# A nanobody against the strands and helix of RraB

A glutamate sits on one strand of this site, in reach of two nanobody loops, with a pair of tyrosines nearby and a helix to one side. The target is the ribonuclease E inhibitor RraB from Sphingomonas, or possibly one domain of it. All structures and binding effects here are computed predictions, not measurements.

Target sequence: MADNDWQQQVLMNEAVFSALTSNGEDLSDGRHVIHYFYDGDVNGLKEVLGNDGYVVSSTQASPGVIAEIFAVTDRNWSESEMKKMCDLANRFGAEYDGWEASMVRQGKQD

Starting nanobody: QVQLVESGGGLVQVGGSLRLSCVVSGSVDNMKYMGWYRQAPGKRREMVADINSLGLAFYAGSVKGRFTISRDNAKKTSYLQMNNVKPEDTGVYYCRLVSGREYWGQGTQVTVSS

Co-folded model of the target and the binder:
Amino acid sequence: MADNDWQQQVLMNEAVFSALTSNGEDLSDGRHVIHYFYDGDVNGLKEVLGNDGYVVSSTQASPGVIAEIFAVTDRNWSESEMKKMCDLANRFGAEYDGWEASMVRQGKQD
Amino acid sequence: QVQLVESGGGLVQVGGSLRLSCVVSGSVDNMKYMGWYRQAPGKRREMVADINSLGLAFYAGSVKGRFTISRDNAKKTSYLQMNNVKPEDTGVYYCRLVSGREYWGQGTQVTVSS
Repeated sequence: MADNDWQQQVLMNEAVFSALTSNGEDLSDGRHVIHYFYDGDVNGLKEVLGNDGYVVSSTQASPGVIAEIFAVTDRNWSESEMKKMCDLANRFGAEYDGWEASMVRQGKQD
Repeated sequence: QVQLVESGGGLVQVGGSLRLSCVVSGSVDNMKYMGWYRQAPGKRREMVADINSLGLAFYAGSVKGRFTISRDNAKKTSYLQMNNVKPEDTGVYYCRLVSGREYWGQGTQVTVSS
């Protein structure tokens, strides 16, 4: 059974926040988010995530799920979202492989 | 089979510029991170730059402002533009891909000489 650790994911997310702010991004802005899941019950994950408002699709080669959403990616979101993603991955026997975020200011100062 | 092929390495003078390329071939999952790591003799492999599929770039402090990472998703290619190179930039530069799992190239030598 997969054992996804949401607290470790929250810790790792500090590098993402540092990269965003170093690129002139404001964490209070909404941005495009992509979550990655591999293995497990792909159809079950897609159904639950789709019902929760994510745009879901399958990964290109290995079994897996892509879940996309628009969100304000601040540290409160990081805690709640990582717990949600890791709990879902654990429930469906999948590996949560983290998330990506877009830039919206593209290097603007202030 | 997934292959990462680096090119563009070589000899460069202090203060000069060099551009590295990495092409991904084979059947690969969604390419999340494309990046560059380097290793000097007797030292650990260290991150130089990473870029995610949406264009967010990460840099080691020692190269920030001098190096620029970019990617062309359609060509499955990442680029590392190295400007104002210093002797400490000497090493083997490895292309890295994160796509469900981690893939590495065989490396390309960059040597900075005075």

Numbering is sequential along each chain rather than by an antibody scheme. The nanobody's CDR1 faces the target's Y36, Y38 and 59–62 loop, its CDR2 runs toward the helix carrying V16 to N23, and both touch the glutamate, E100. Each candidate makes one substitution in the working design, the best nanobody so far, and is compared with it.

## CDR1 and CDR2 over the strands

Y33W, in CDR1, is inferior by the score. The tyrosine only grazes target W99, and tryptophan finds no lasting contact. Binder D29 gains contact with target T59, but binder N30 and K64 lose hydrogen bonds to target Q60 and S22, so the larger ring may shift the fit.

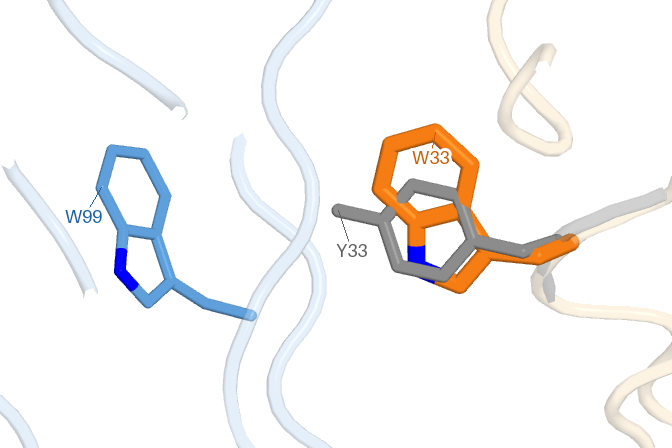
Y33W near target W99, with the old side chain gray, the new one orange and target residues blue. Dashes in these pictures mark polar contacts in a single prediction; the discussion ignores those that don't recur across predictions.

K32Q, next door, also scores as inferior. Lysine lies against target Y36 and E100 and holds D97 through a salt bridge and a hydrogen bond to its backbone. Neutral glutamine keeps Y36 and bonds to Y38, which apparently does not replace the charge pair.

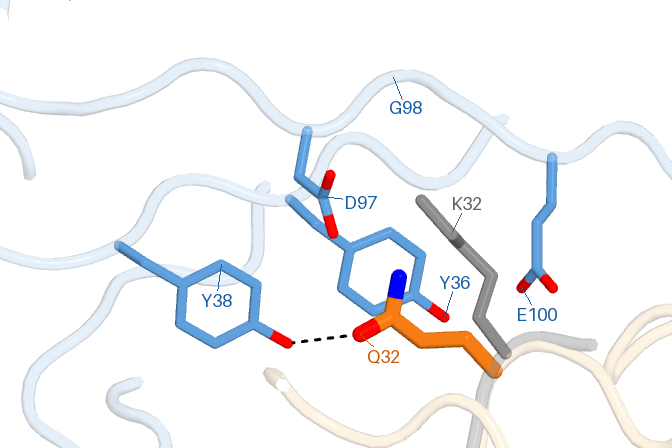
K32Q with target Y36, Y38, D97 and E100.

In CDR2, L54I is far inferior by the score. Leucine rests on target I34, E100, A101 and S102, whereas the isoleucine variant cannot be placed reliably. Branching next to the backbone may be the wrong shape for this patch.

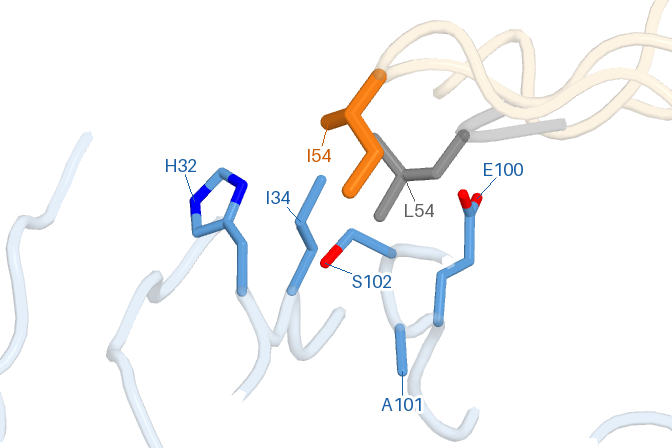
L54I with target I34, E100, A101 and S102.

The score rates N30Y, in CDR1, inferior. Asparagine touches target Q60 and I66 and bonds to the Q60 backbone. Tyrosine trades these for contact with Y36 and T59 and a hydrogen bond to D97. The contacts alone do not explain why that is a poorer trade.

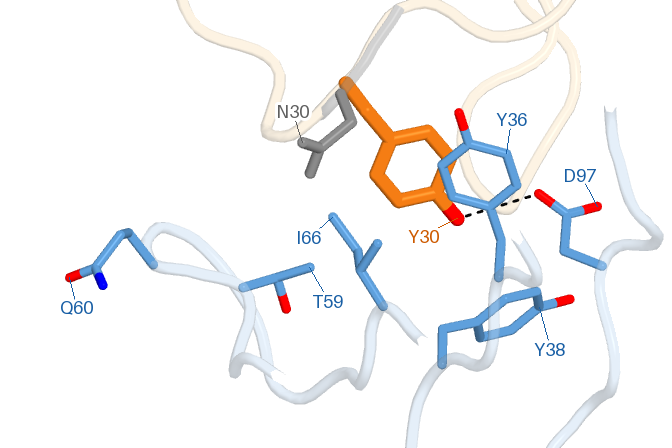
N30Y with target Y36, T59, Q60, I66 and D97.

## CDR1 at the 59–62 loop

D29T proves far inferior by the score. Aspartate sits against target Y38, A61 and S62, with hydrogen bonds to the A61 and S62 backbone and the S62 side chain. With threonine, no dependable complex emerges; one hydroxyl probably cannot replace a carboxylate that accepts several bonds.

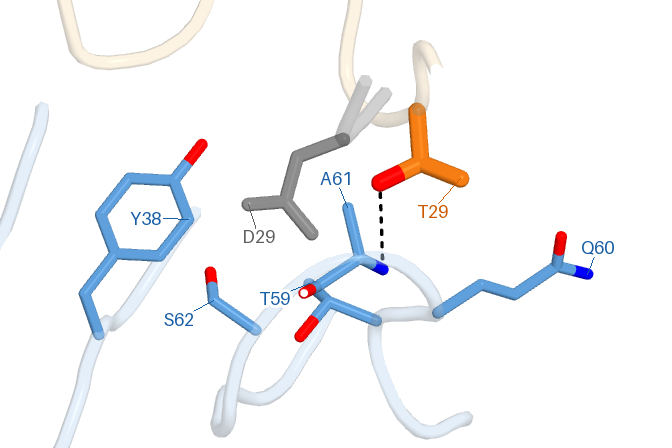
D29T with target Y38, A61 and S62.

D29Y is likewise far inferior, and its placement is uncertain. A ring offers more surface but removes the same carboxylate, suggesting that this target loop needs a compact hydrogen-bond acceptor.

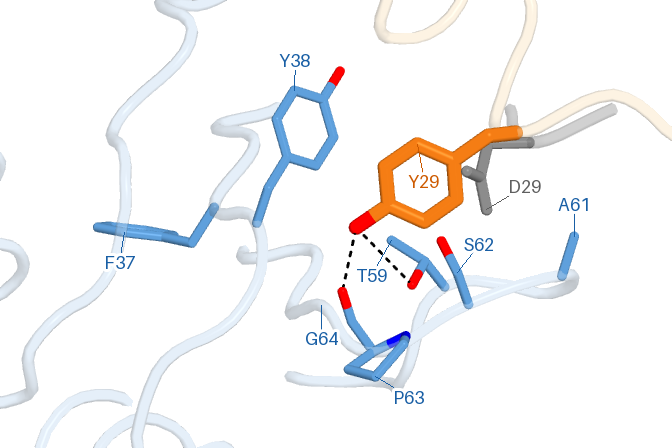
D29Y with target Y38, T59, A61 and S62.

## The helix face and the acidic strand

For L56R, in CDR2, the score is far inferior. Leucine covers target A19, L20 and M103, a nonpolar patch. The arginine variant has no trustworthy placement, plausibly because its charge would be buried there without a partner.

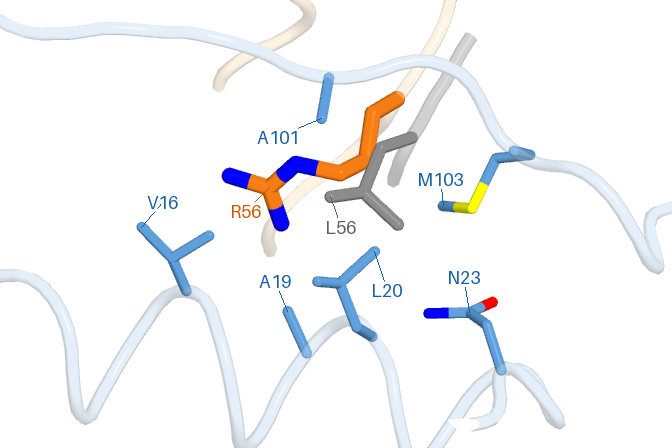
L56R with target A19, L20 and M103.

K32G comes out far inferior, with no well-defined complex. Glycine removes both the chain that lies on target Y36 and E100 and the amine that pairs with D97, and it may loosen CDR1 too.

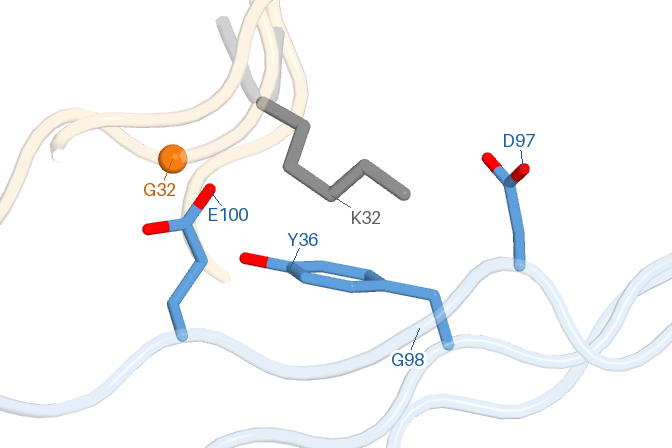
K32G with target Y36, D97 and E100.

By the score, S53R in CDR2 is inferior. Serine bonds to target E100 through both backbone and side chain. Arginine keeps only the backbone bond and forms no salt bridge, while binder N30 and K64 lose their hydrogen bonds. An opposite charge seems little use without the right geometry.

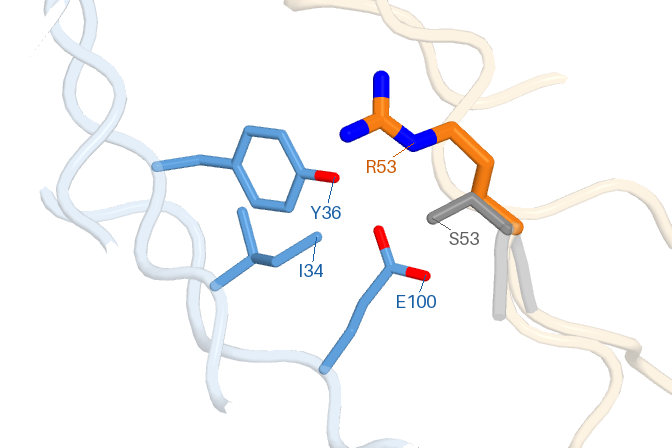
S53R with target I34, Y36 and E100.

N30R is superior by the score and becomes the working design. Arginine gives up asparagine's contacts with target Q60, keeps I66, and both lies against and hydrogen-bonds to Y36. Its long, flexible, positive side chain may suit this aromatic surface near acidic residues better than tyrosine does. The backbone of binder G100 also bonds to target Y38, but that happens in inferior candidates too.

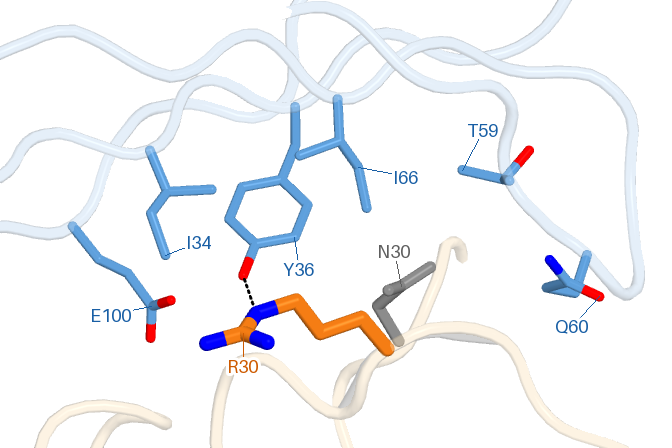
N30R with target Y36, Q60, I66 and E100.

With R30 in place, K32H scores as far inferior. Histidine still touches target Y36 and E100, but both links to D97 disappear. It is shorter than lysine and mostly neutral, and all three replacements point to a need for a charge that reaches D97.

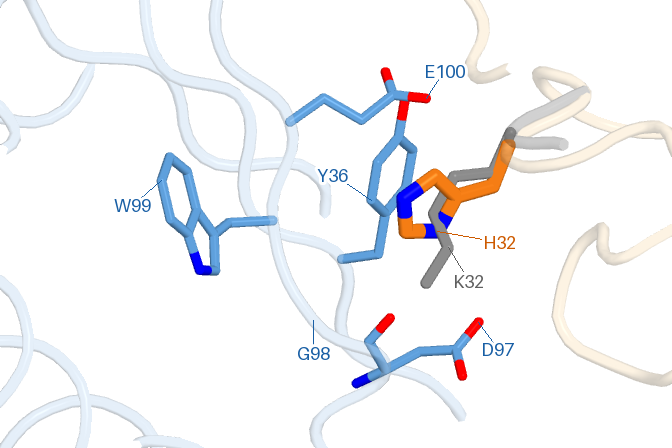
K32H with target Y36, D97 and E100.

## CDR2 against the helix

The score marks L56K as far inferior. In the working design, leucine touches target N23 as well as A19, L20 and M103. Lysine, like arginine, leaves the binding arrangement unresolved, consistent with a patch that resists charge.

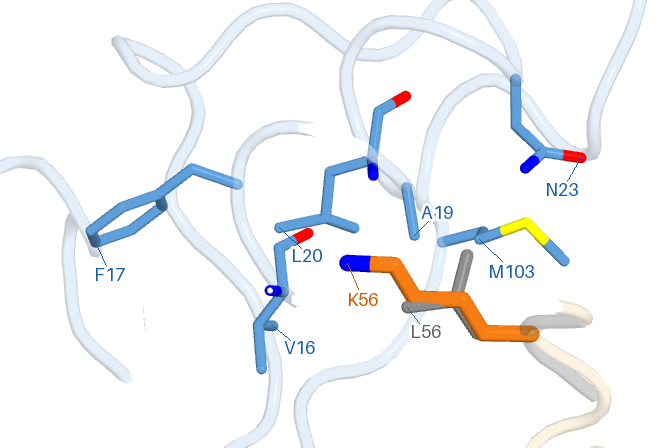
L56K, laid onto the earlier design's pose, with target A19, L20, N23 and M103.

L56F is far inferior too. Phenylalanine retains target L20, N23 and M103 but loses A19. Being hydrophobic is evidently not enough, and the flat ring may fit the helix poorly.

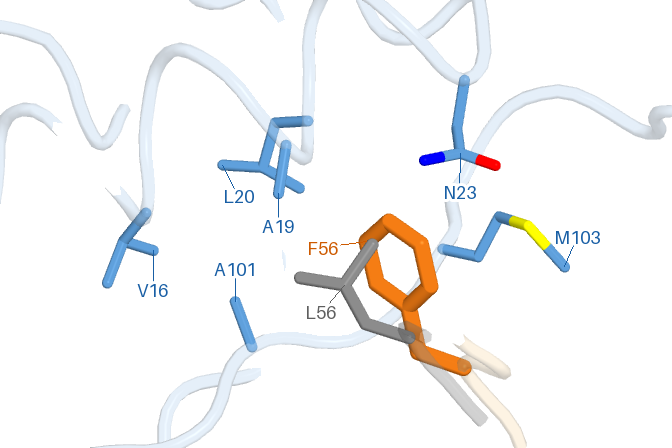
L56F with target A19, L20, N23 and M103.

L56V also scores as far inferior and yields no reliable placement. Valine may be too short to span the target's helix and M103. Taken together, the replacements suggest that leucine's shape matters along with its nonpolar character.

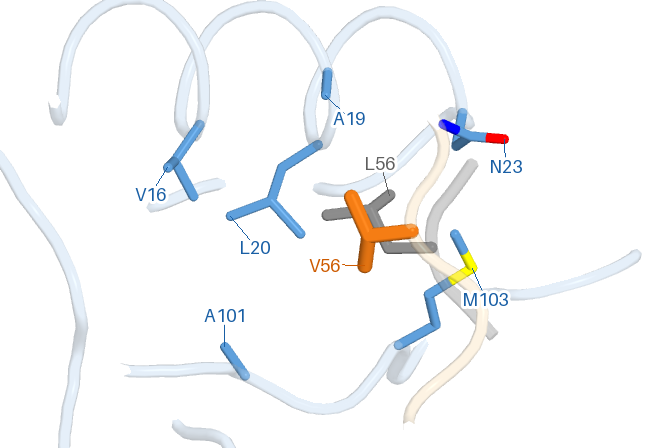
L56V with target A19, L20, N23 and M103.

## CDR3 and the CDR2 strand contact

S99F, in CDR3, is far inferior by the score. Serine just brushes target Y38, while phenylalanine lies against Y36, Y38 and T59. Binder D29 gains contact with target Q60 but loses its bond to the S62 side chain, so the added bulk may disturb CDR1.

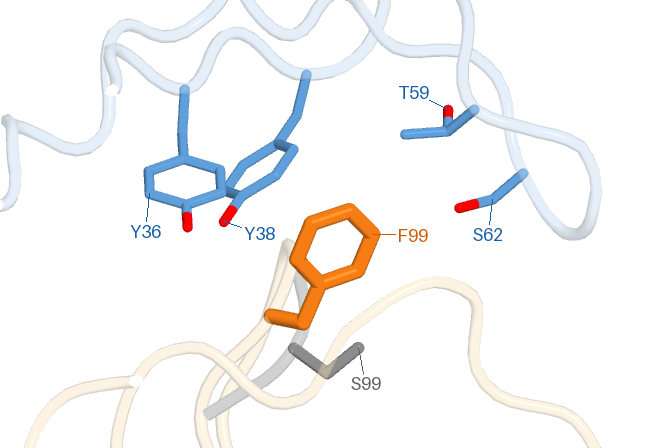
S99F with target Y36, Y38, T59 and S62.

L54I, now alongside R30, is again far inferior. Leucine's contacts with target I34 and E100 to S102 give way to an uncertain complex, so the change in CDR1 does not rescue isoleucine.

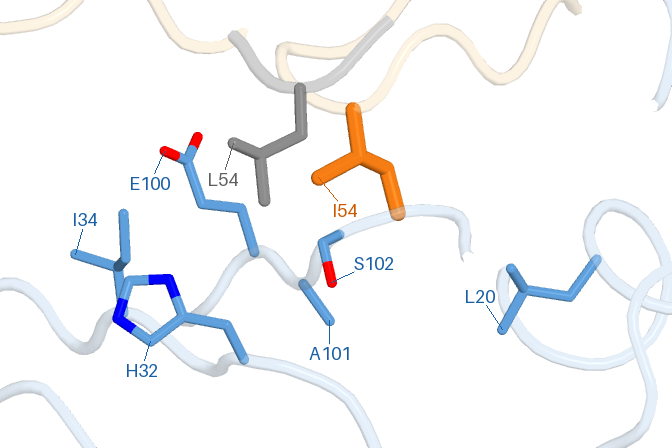
L54I with target I34, E100, A101 and S102.

G100D, in CDR3, receives an inferior score. Glycine's backbone bond to target Y38 is replaced by aspartate contacts with Y38 and S62, including a hydrogen bond to S62. Binder A57 regains a backbone bond to target N23, but binder D29 loses its bond to the S62 side chain, suggesting that the two aspartates compete.

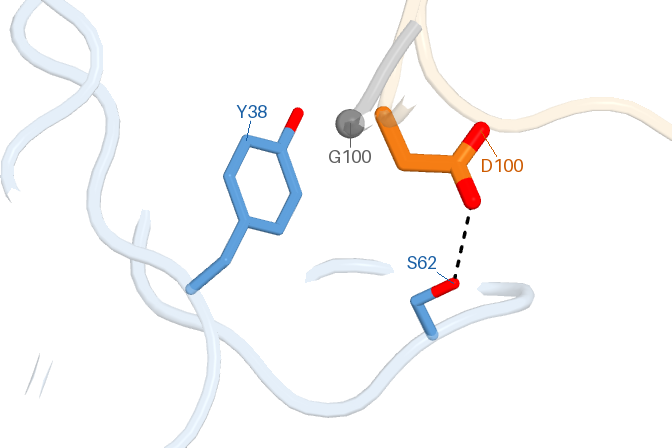
G100D with target Y38 and S62.

The score finds L54F superior, and it is carried forward. Phenylalanine touches the same target residues as leucine: I34, E100, A101 and S102. With no new partner to explain the gain, one inference is that the ring covers the patch more fully while avoiding isoleucine's early branch.

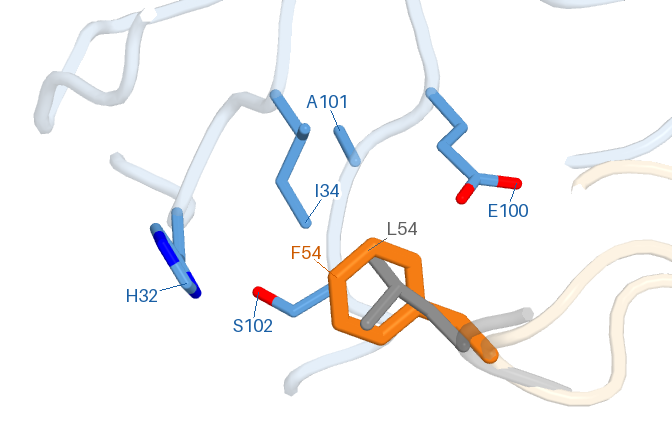
L54F with target I34, E100, A101 and S102.

## The edge of CDR1

S27N is about level by the score, so serine stays. Both side chains only skim target A61, which probably leaves little for this substitution to change.

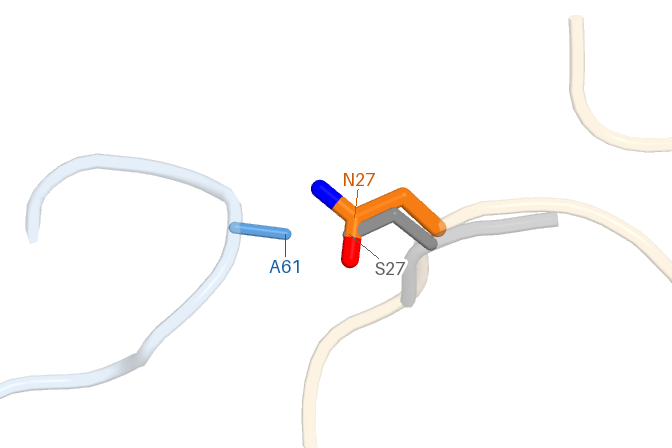
S27N beside target A61.

## The whole interface

The best design is N30R+L54F, far superior to the start by the score, with an interface predicted at moderate confidence. In this model, binder R30 also forms a salt bridge with target E100.

Final nanobody: QVQLVESGGGLVQVGGSLRLSCVVSGSVDRMKYMGWYRQAPGKRREMVADINSFGLAFYAGSVKGRFTISRDNAKKTSYLQMNNVKPEDTGVYYCRLVSGREYWGQGTQVTVSS

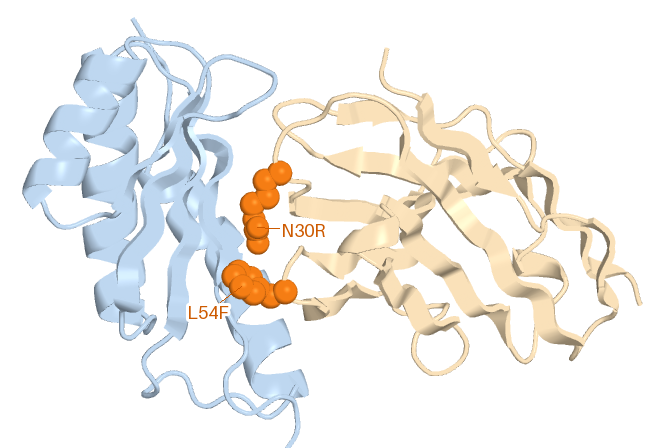
The final complex, target pale blue and binder pale orange, with side chains that differ from the start as orange spheres.

The predictions favor a binder that meets the polar side of this site with well-placed charges and hydrogen bonds. That means aspartate at 29 for the target's Q60–S62 loop, arginine at 30 for Y36 and E100, lysine at 32 for D97, and a small serine at 53 for E100.

On the nonpolar side, they favor phenylalanine at 54 over target I34 and E100 to S102, and leucine at 56 against A19, L20 and M103. Binder F58, never varied, covers target V16 and A19.

They disfavor removing the charge at 29 or 32, isoleucine at 54, and charged, smaller or aromatic residues at 56. Tryptophan at 33 and larger CDR3 side chains at 99 or 100 are also best avoided, since each costs an existing hydrogen bond in the models.